Side-chain swaps in a minibinder against a Bacteroidales DUF1735 domain-containing protein

Target, the DUF1735 domain-containing protein: MKAIAKQITTWLMIIFIFTSCGRDEFKPYDTPFIRIMKKELNSVTVSEAGNLIDEYLICLSSAPLSTPLEVTYSIEVGDGLTAGVDYEFLTPGNKVVFPTGVYDMPIRVRWIANPIDITKNNTMTITLVSTNNPDVVIGMPGPDHFQRQMVITKVKAND

Starting minibinder, 64 residues: NFNFWYVDFETKKGADVEFDLKKEGDKFRLIDVVTDDEETFNKLSVLIGKKFTKKELKEIIKKL

This is the structural model for those sequences.
Amino acid sequence: MKAIAKQITTWLMIIFIFTSCGRDEFKPYDTPFIRIMKKELNSVTVSEAGNLIDEYLICLSSAPLSTPLEVTYSIEVGDGLTAGVDYEFLTPGNKVVFPTGVYDMPIRVRWIANPIDITKNNTMTITLVSTNNPDVVIGMPGPDHFQRQMVITKVKAND
Amino acid sequence: NFNFWYVDFETKKGADVEFDLKKEGDKFRLIDVVTDDEETFNKLSVLIGKKFTKKELKEIIKKL
């Protein structure tokens, strides 16, 4: 009885101390990962009236890598948006390469002024799919890996 | 190079909160607030996108 009680008390003190030390501390994400964002967001809008070039950043968090990181992404476009009429990809292909020492790489899209049909799907979704480095996690921070996707919605100019 | 940081804390009312941060020089940009408490999220979501020093973030946390 006394030996068991001492054991339980010891474990409770260790757990309490460890839990206390882990809260309110600023910690780095030390697991290597990539995500995509624009101004800290994974979902943004563009005006139907706008002619502009937007950049969507693939961000790498890691210690220095020994080889360049190759990131493959996919693009899904709703039936409300037409290439060459609503948008044009200036970044060619579906792959971006991070040279050693580079931690942000853009995907560039030219948005073209053209009225939308609000009854259609006026979204573009860019999804990070894979890399050539199996240690790099796609879509952190967060357990659901939502940070792997950028959603761009073309909206009415009066919104 | 560790560009992304976080801090986990508990509010005075017992809500668990995580600040997801991007390090920009000696400051942190708040990029997400993760909590299952709707009132806490609504209060804090207005801060998303703003830059803070570490000291400023600690002061915000202390008041929560």

The site on the target comprised a loop of charged and aromatic residues from R23 to T31, the strand residues F33, R35, L60 and S61, and further loop residues including E40, S62, A63, Y103 and much of the stretch from M140 to F146. All structures and effects reported here were computed, and none was measured experimentally. Each mutant was compared with the parent, meaning the best design up to that point.

The swap F9->M, in the binder's first strand, was predicted to weaken binding. It exchanged an aromatic ring for a flexible side chain, but neither the starting design nor the mutant could be placed reliably on the target, so no contact explained the result.

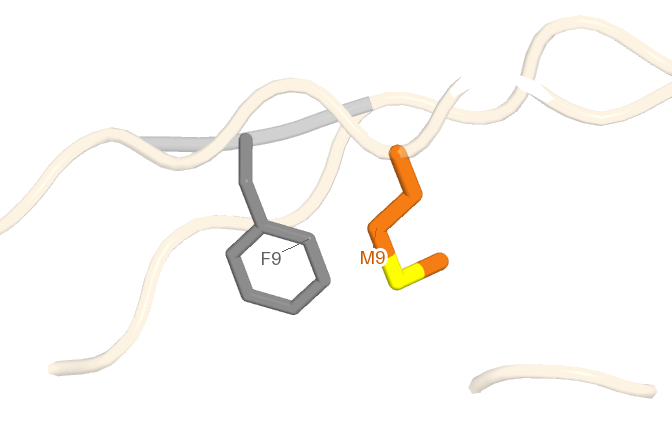
F9->M, with the old binder laid onto the new pose; close-ups show the old side chain in gray, the new one in orange and target residues in blue, though none is near enough to appear here. Dashes in these pictures mark polar contacts in a single prediction; only those that persist from model to model count as bonds in the text.

E18->H, in the second strand, gave a large predicted gain. The binder now took up a well-defined pose, in which H18 hydrogen-bonded to target Y29 and packed against target P143. A largely neutral ring able to do both probably suited this spot better than a carboxylate, especially as the target loop carried the acidic D144. This mutant became the parent.

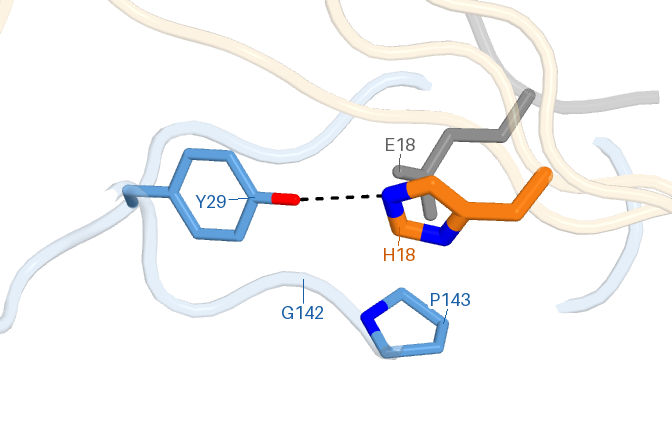
E18->H with target Y29, G142 and P143.

With D16->P, also in the second strand, predicted affinity was lower. Binder D16 had formed a salt bridge with target R23, whereas proline made no lasting contact. Binder V7 also lost its packing against target E25, although binder N1 reached target Y103. Both the missing charge and proline's poor fit in a strand may have contributed.

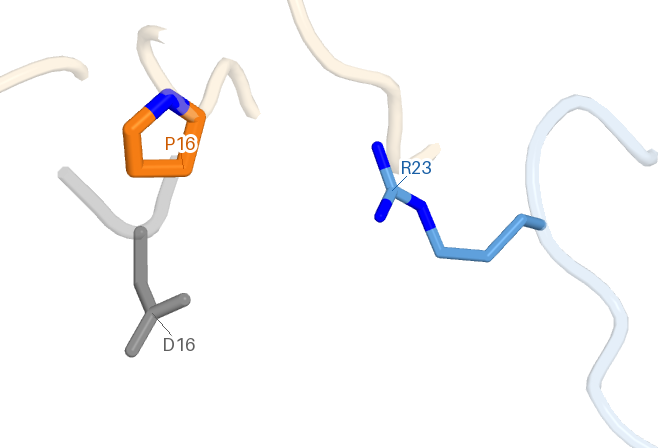
D16->P with target R23.

The modelled interaction became much weaker with Y6->R in the first strand. Binder Y6 had made a backbone hydrogen bond with target K27 and lain against target K27, P28 and Y29; the mutant had no dependable pose. Arginine can form the same backbone bond, which suggested that the ring's packing helped hold the strand in place.

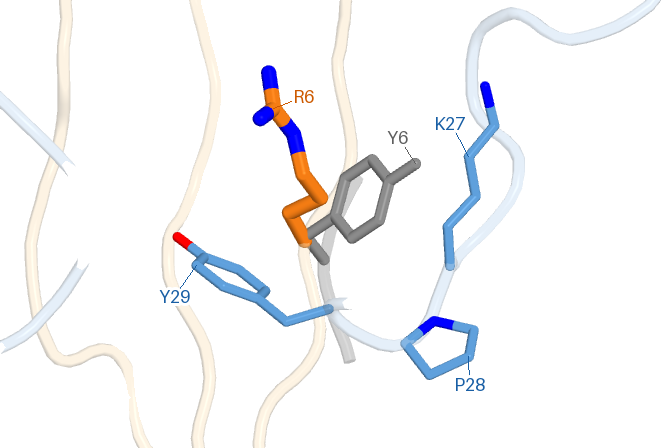
Y6->R with target K27, P28 and Y29.

D20->Y, in the second strand, left predicted affinity about the same. The aspartate had hydrogen-bonded to target Y29 and packed against Y29 and M140, while sitting near the like charge of target D144. Tyrosine instead rested on target Y29, P141 and G142. Binder F4 and D32 found new contacts, but F4 lost target R35, and binder H18 lost target Y29 and P143. These changes apparently cancelled out, and the swap was not kept.

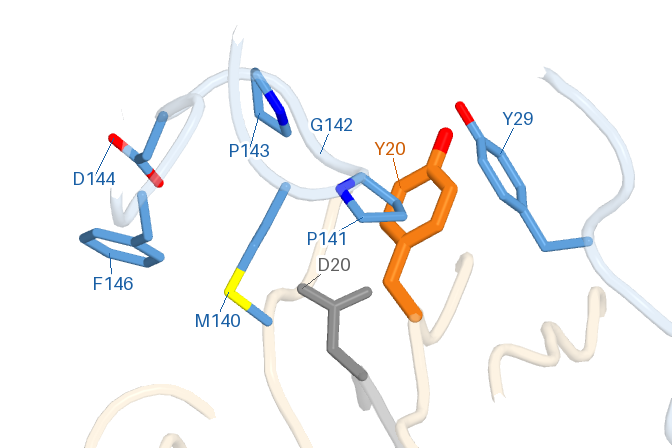
D20->Y with target Y29, M140 to D144, and F146.

V7->R, in the first strand, was expected to reduce affinity sharply. The valine had nestled against target D24, E25 and F26, and without it no reliable placement emerged. Although the two acidic residues might have seemed to invite a positive charge, a compact, strand-favoring side chain appeared to matter more.

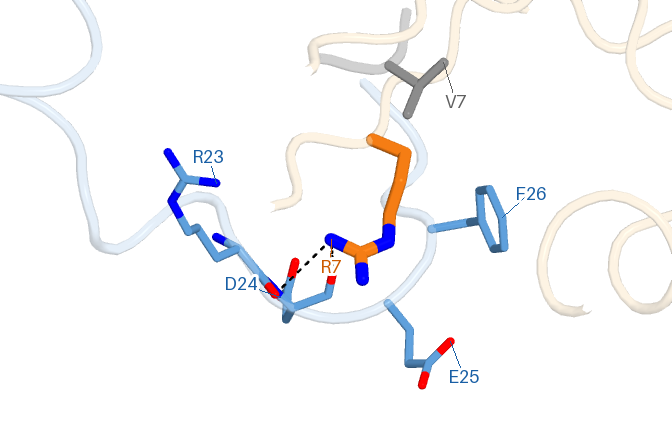
V7->R with target R23, D24, E25 and F26.

N1->T + K22->Y, at the N-terminus and in the second strand, produced a large predicted loss. Binder N1 had made a hydrogen bond through the backbone to target S61, which threonine did not keep. Binder K22 had packed against target E40 and formed a salt bridge with it, whereas tyrosine only grazed target R35 and E40. Binder V34 also came away from target P143. This mutant did not separate the effects of the two swaps.

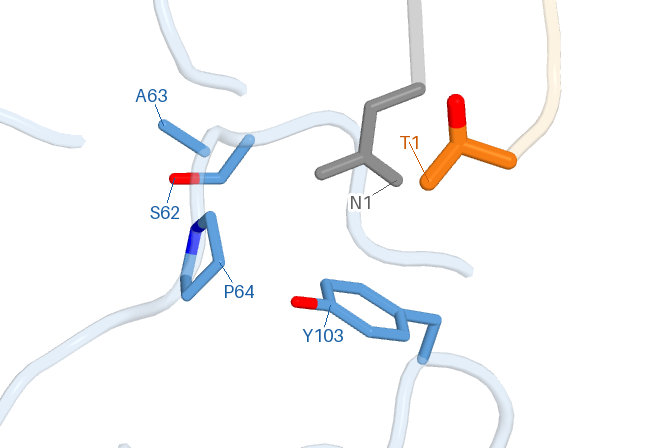
N1->T with target S62, A63, P64 and Y103.

The single swap K22->V was predicted to weaken binding greatly, and it left the pose uncertain. Both replacements tried here removed the salt bridge to target E40. That charge pair therefore seemed to be worth more than any relief from repulsion between the lysine and nearby target R35.

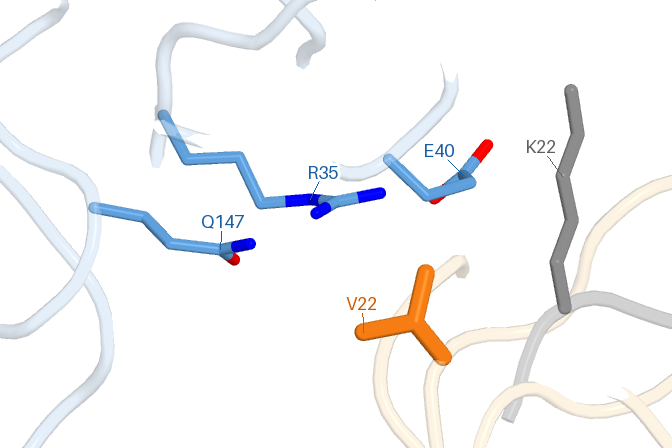
K22->V with target R35, E40 and Q147.

Predicted affinity was higher with F19->L in the second strand. Neither residue made sustained contact with the target, and binder F2 lost its packing against target S62, so the contacts did not explain the gain. An adjustment within the binder's own fold was one possibility. The swap joined E18->H in the parent.

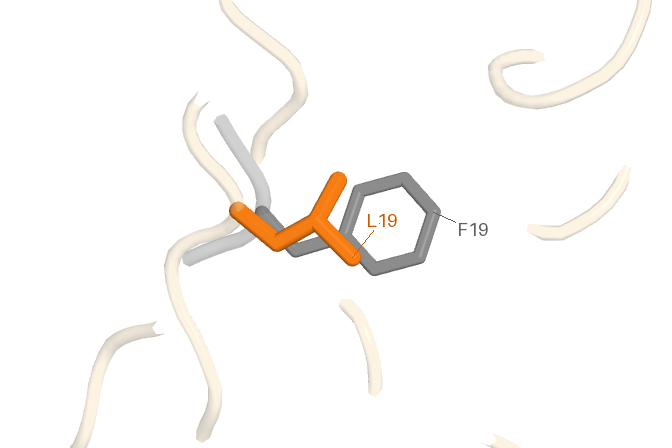
F19->L, with no target residue close enough to be drawn.

D36->E + K51->V, in a loop and the fourth strand, made no appreciable difference to the modelled interaction. Neither position engaged the target steadily before or after, consistent with the neutral result, and the parent was retained.

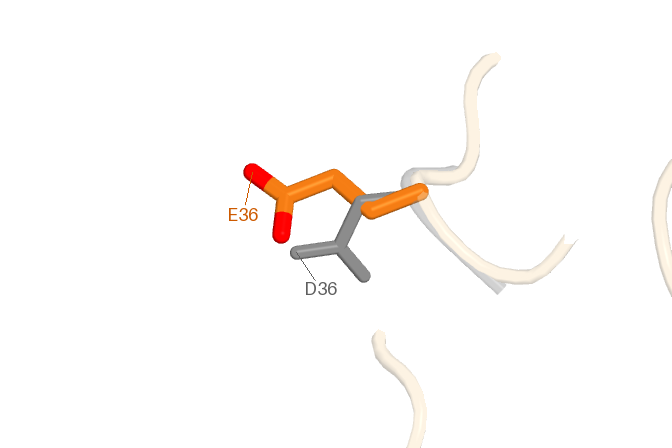
D36->E, with no target residue near enough to be shown.

F4->M + D8->I, both in the first strand, was expected to reduce affinity. Methionine preserved the backbone hydrogen bond with target Y29 and the packing against target F33, R35 and M140. Isoleucine, however, merely brushed target D24, with which binder D8 had shared a backbone hydrogen bond. Binder I31 also lost contact with target M140. The contacts pointed toward position 8, although this pair alone could not establish that.

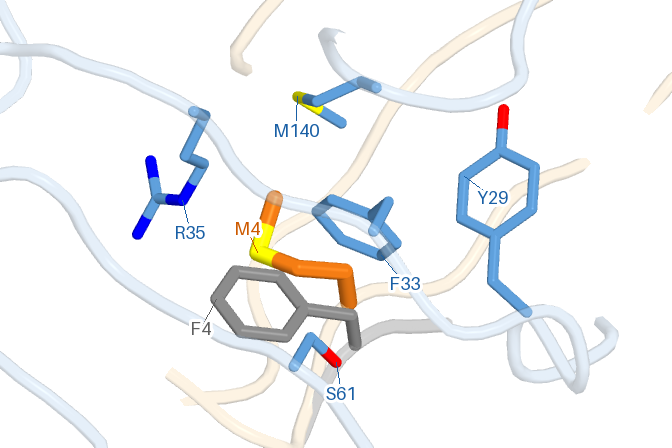
The F4->M swap of the double mutant, with target Y29, F33, R35, S61 and M140.

F4->M on its own left predicted binding essentially unchanged. Methionine kept the backbone bond to target Y29 and still lay against target F33 and M140, though not R35. Binder I31 again lost target M140, while binder N1 and F2 picked up target Y103 and S62, respectively. The preceding loss was thus probably due to D8->I, which may have loosened the end of the strand's pairing with the target. The parent stayed as it was.

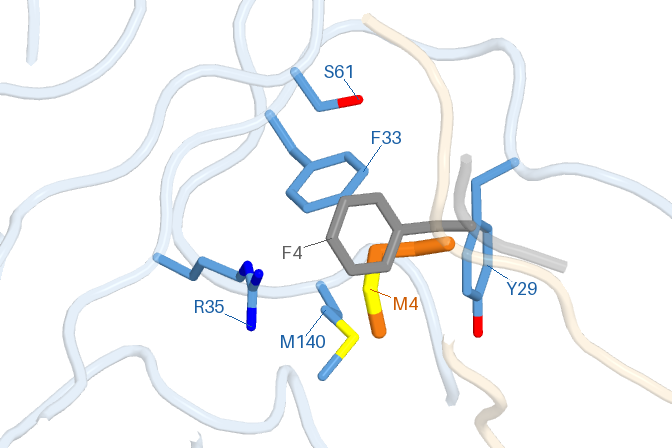
F4->M alone, with target Y29, F33, R35, S61 and M140.

N1->G brought neither a predicted gain nor a loss. In this parent the terminal asparagine only skimmed target Y29, S61, S62 and A63. Glycine made a backbone hydrogen bond with target Y29, but its greater flexibility may have offset the benefit. It was not carried forward.

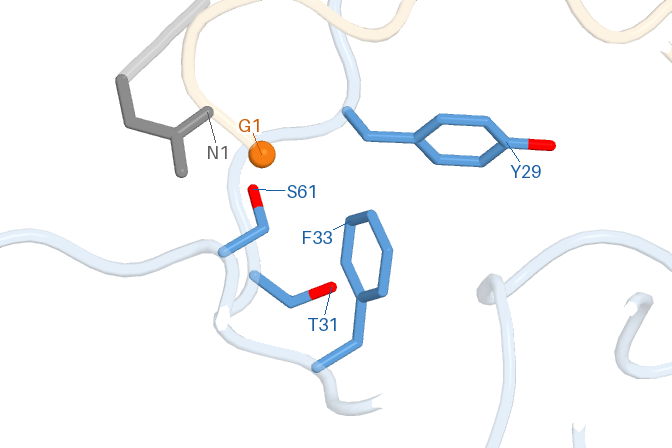
N1->G, with the old binder laid onto the new pose, and target Y29, T31, F33 and S61.

For D16->K + H18->Q in the second strand, predicted affinity was far lower. Position 16 had no persistent target contact in either this parent or the mutant. Glutamine at 18 kept the hydrogen bond to target Y29 but lacked histidine's packing against target G142 and P143. Binder D20 and V34 stopped packing against target Y29 and D144, respectively, while binder N1 and F4 gained contacts. The histidine ring may have offered more than a hydrogen bond, but the charge reversal at 16 could not be excluded as a cause.

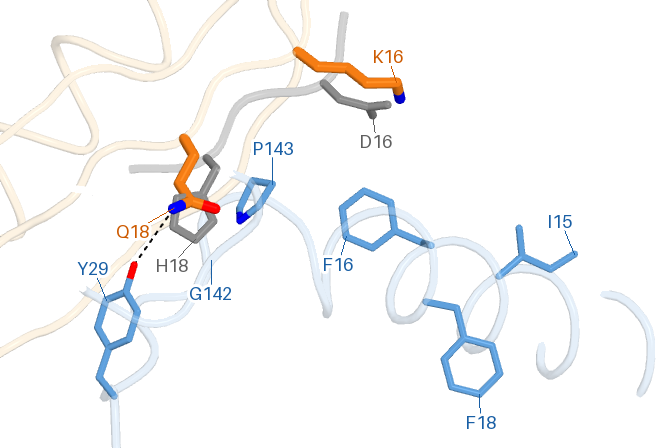
D16->K + H18->Q with target residues including Y29, G142 and P143.

The modelled interaction was about as strong with L57->I, in the second helix, as without it. Both side chains packed against target F26, suggesting that either aliphatic shape could serve. A new backbone hydrogen bond from binder E10 to target R23 brought no evident advantage, and leucine was retained.

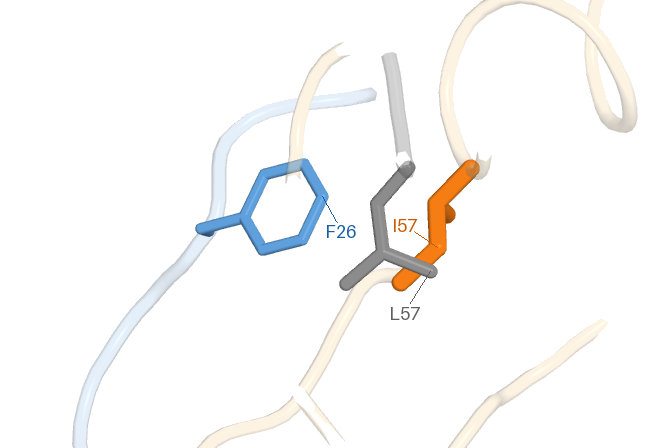
L57->I with target F26.

F4->M + D32->N, in the first and third strands, was predicted to strengthen binding. Binder D32 had sat close to the like charge of target D144; asparagine hydrogen-bonded to that residue and kept the packing against target F146. Methionine made the same contacts as in the single mutant. Binder N1 gained target Y103 and binder F2 gained target S61 and S62, while binder D20 lost its packing against target Y29. Because F4->M alone had been neutral, the gain probably came from D32->N turning a repulsion into a hydrogen bond, at least alongside M4. Both swaps entered the parent.

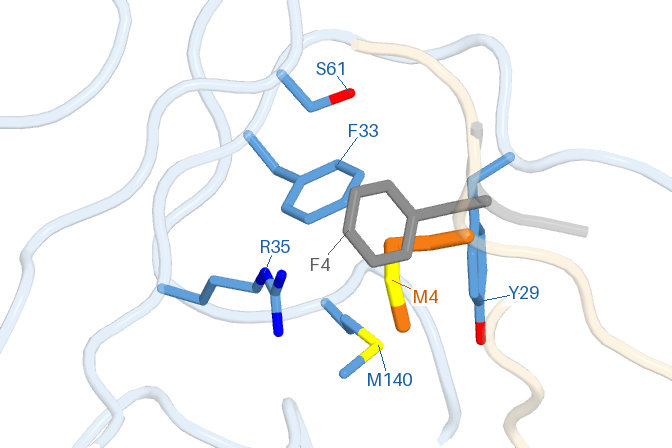
The F4->M swap of this pair, with target Y29, F33, R35, S61 and M140.

N32->P led to a large predicted loss. Proline packed against target E40, L41 and F146 but gave up the hydrogen bond to target D144. Among other shifts, binder M4 and K22 lost their packing against target M140 and E40, respectively, and binder E24 came near the like charge of target E40. Proline probably distorted the third strand as well as removing a hydrogen-bond donor, and it was discarded.

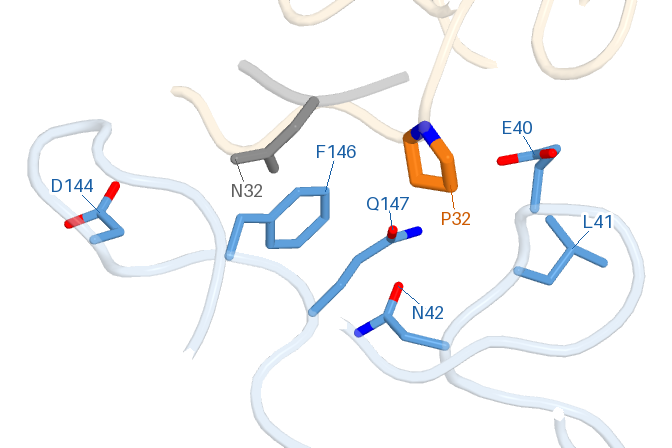
N32->P with target E40, L41, N42, D144, F146 and Q147.

The best design overall carried F4->M + E18->H + F19->L + D32->N. It had a confidently modelled interface and far higher predicted affinity than the starting design.

Final minibinder: NFNMWYVDFETKKGADVHLDLKKEGDKFRLINVVTDDEETFNKLSVLIGKKFTKKELKEIIKKL

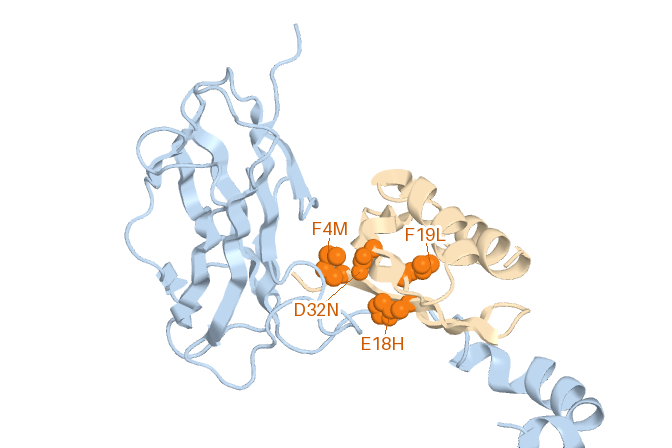
The whole final complex, with the target in pale blue, the binder in pale orange and side chains that differ from the start as orange spheres.

Taken together, the predictions favored a binder whose first strand paired with the target loop, through backbone hydrogen bonds from positions 4, 6 and 8 to target Y29, K27 and D24. That strand fared best with phenylalanine or methionine at 4, an aromatic tyrosine at 6, a compact valine at 7 and aspartate at 8. Beyond it, the models favored histidine at 18 against target Y29 and P143, a positive lysine at 22 opposite target E40, and a neutral hydrogen-bond donor at 32 beside target D144. Leucine was preferred to phenylalanine at 19 for reasons the contacts did not reveal. Target F26 was surrounded by binder W5, V7, L21, F28, K54, L57 and K58, with isoleucine serving about equally well at 57. The predictions argued against acidic residues at 18 and 32, proline at strand positions 16 and 32, arginine at 6 or 7, and loss of the positive charge at 22.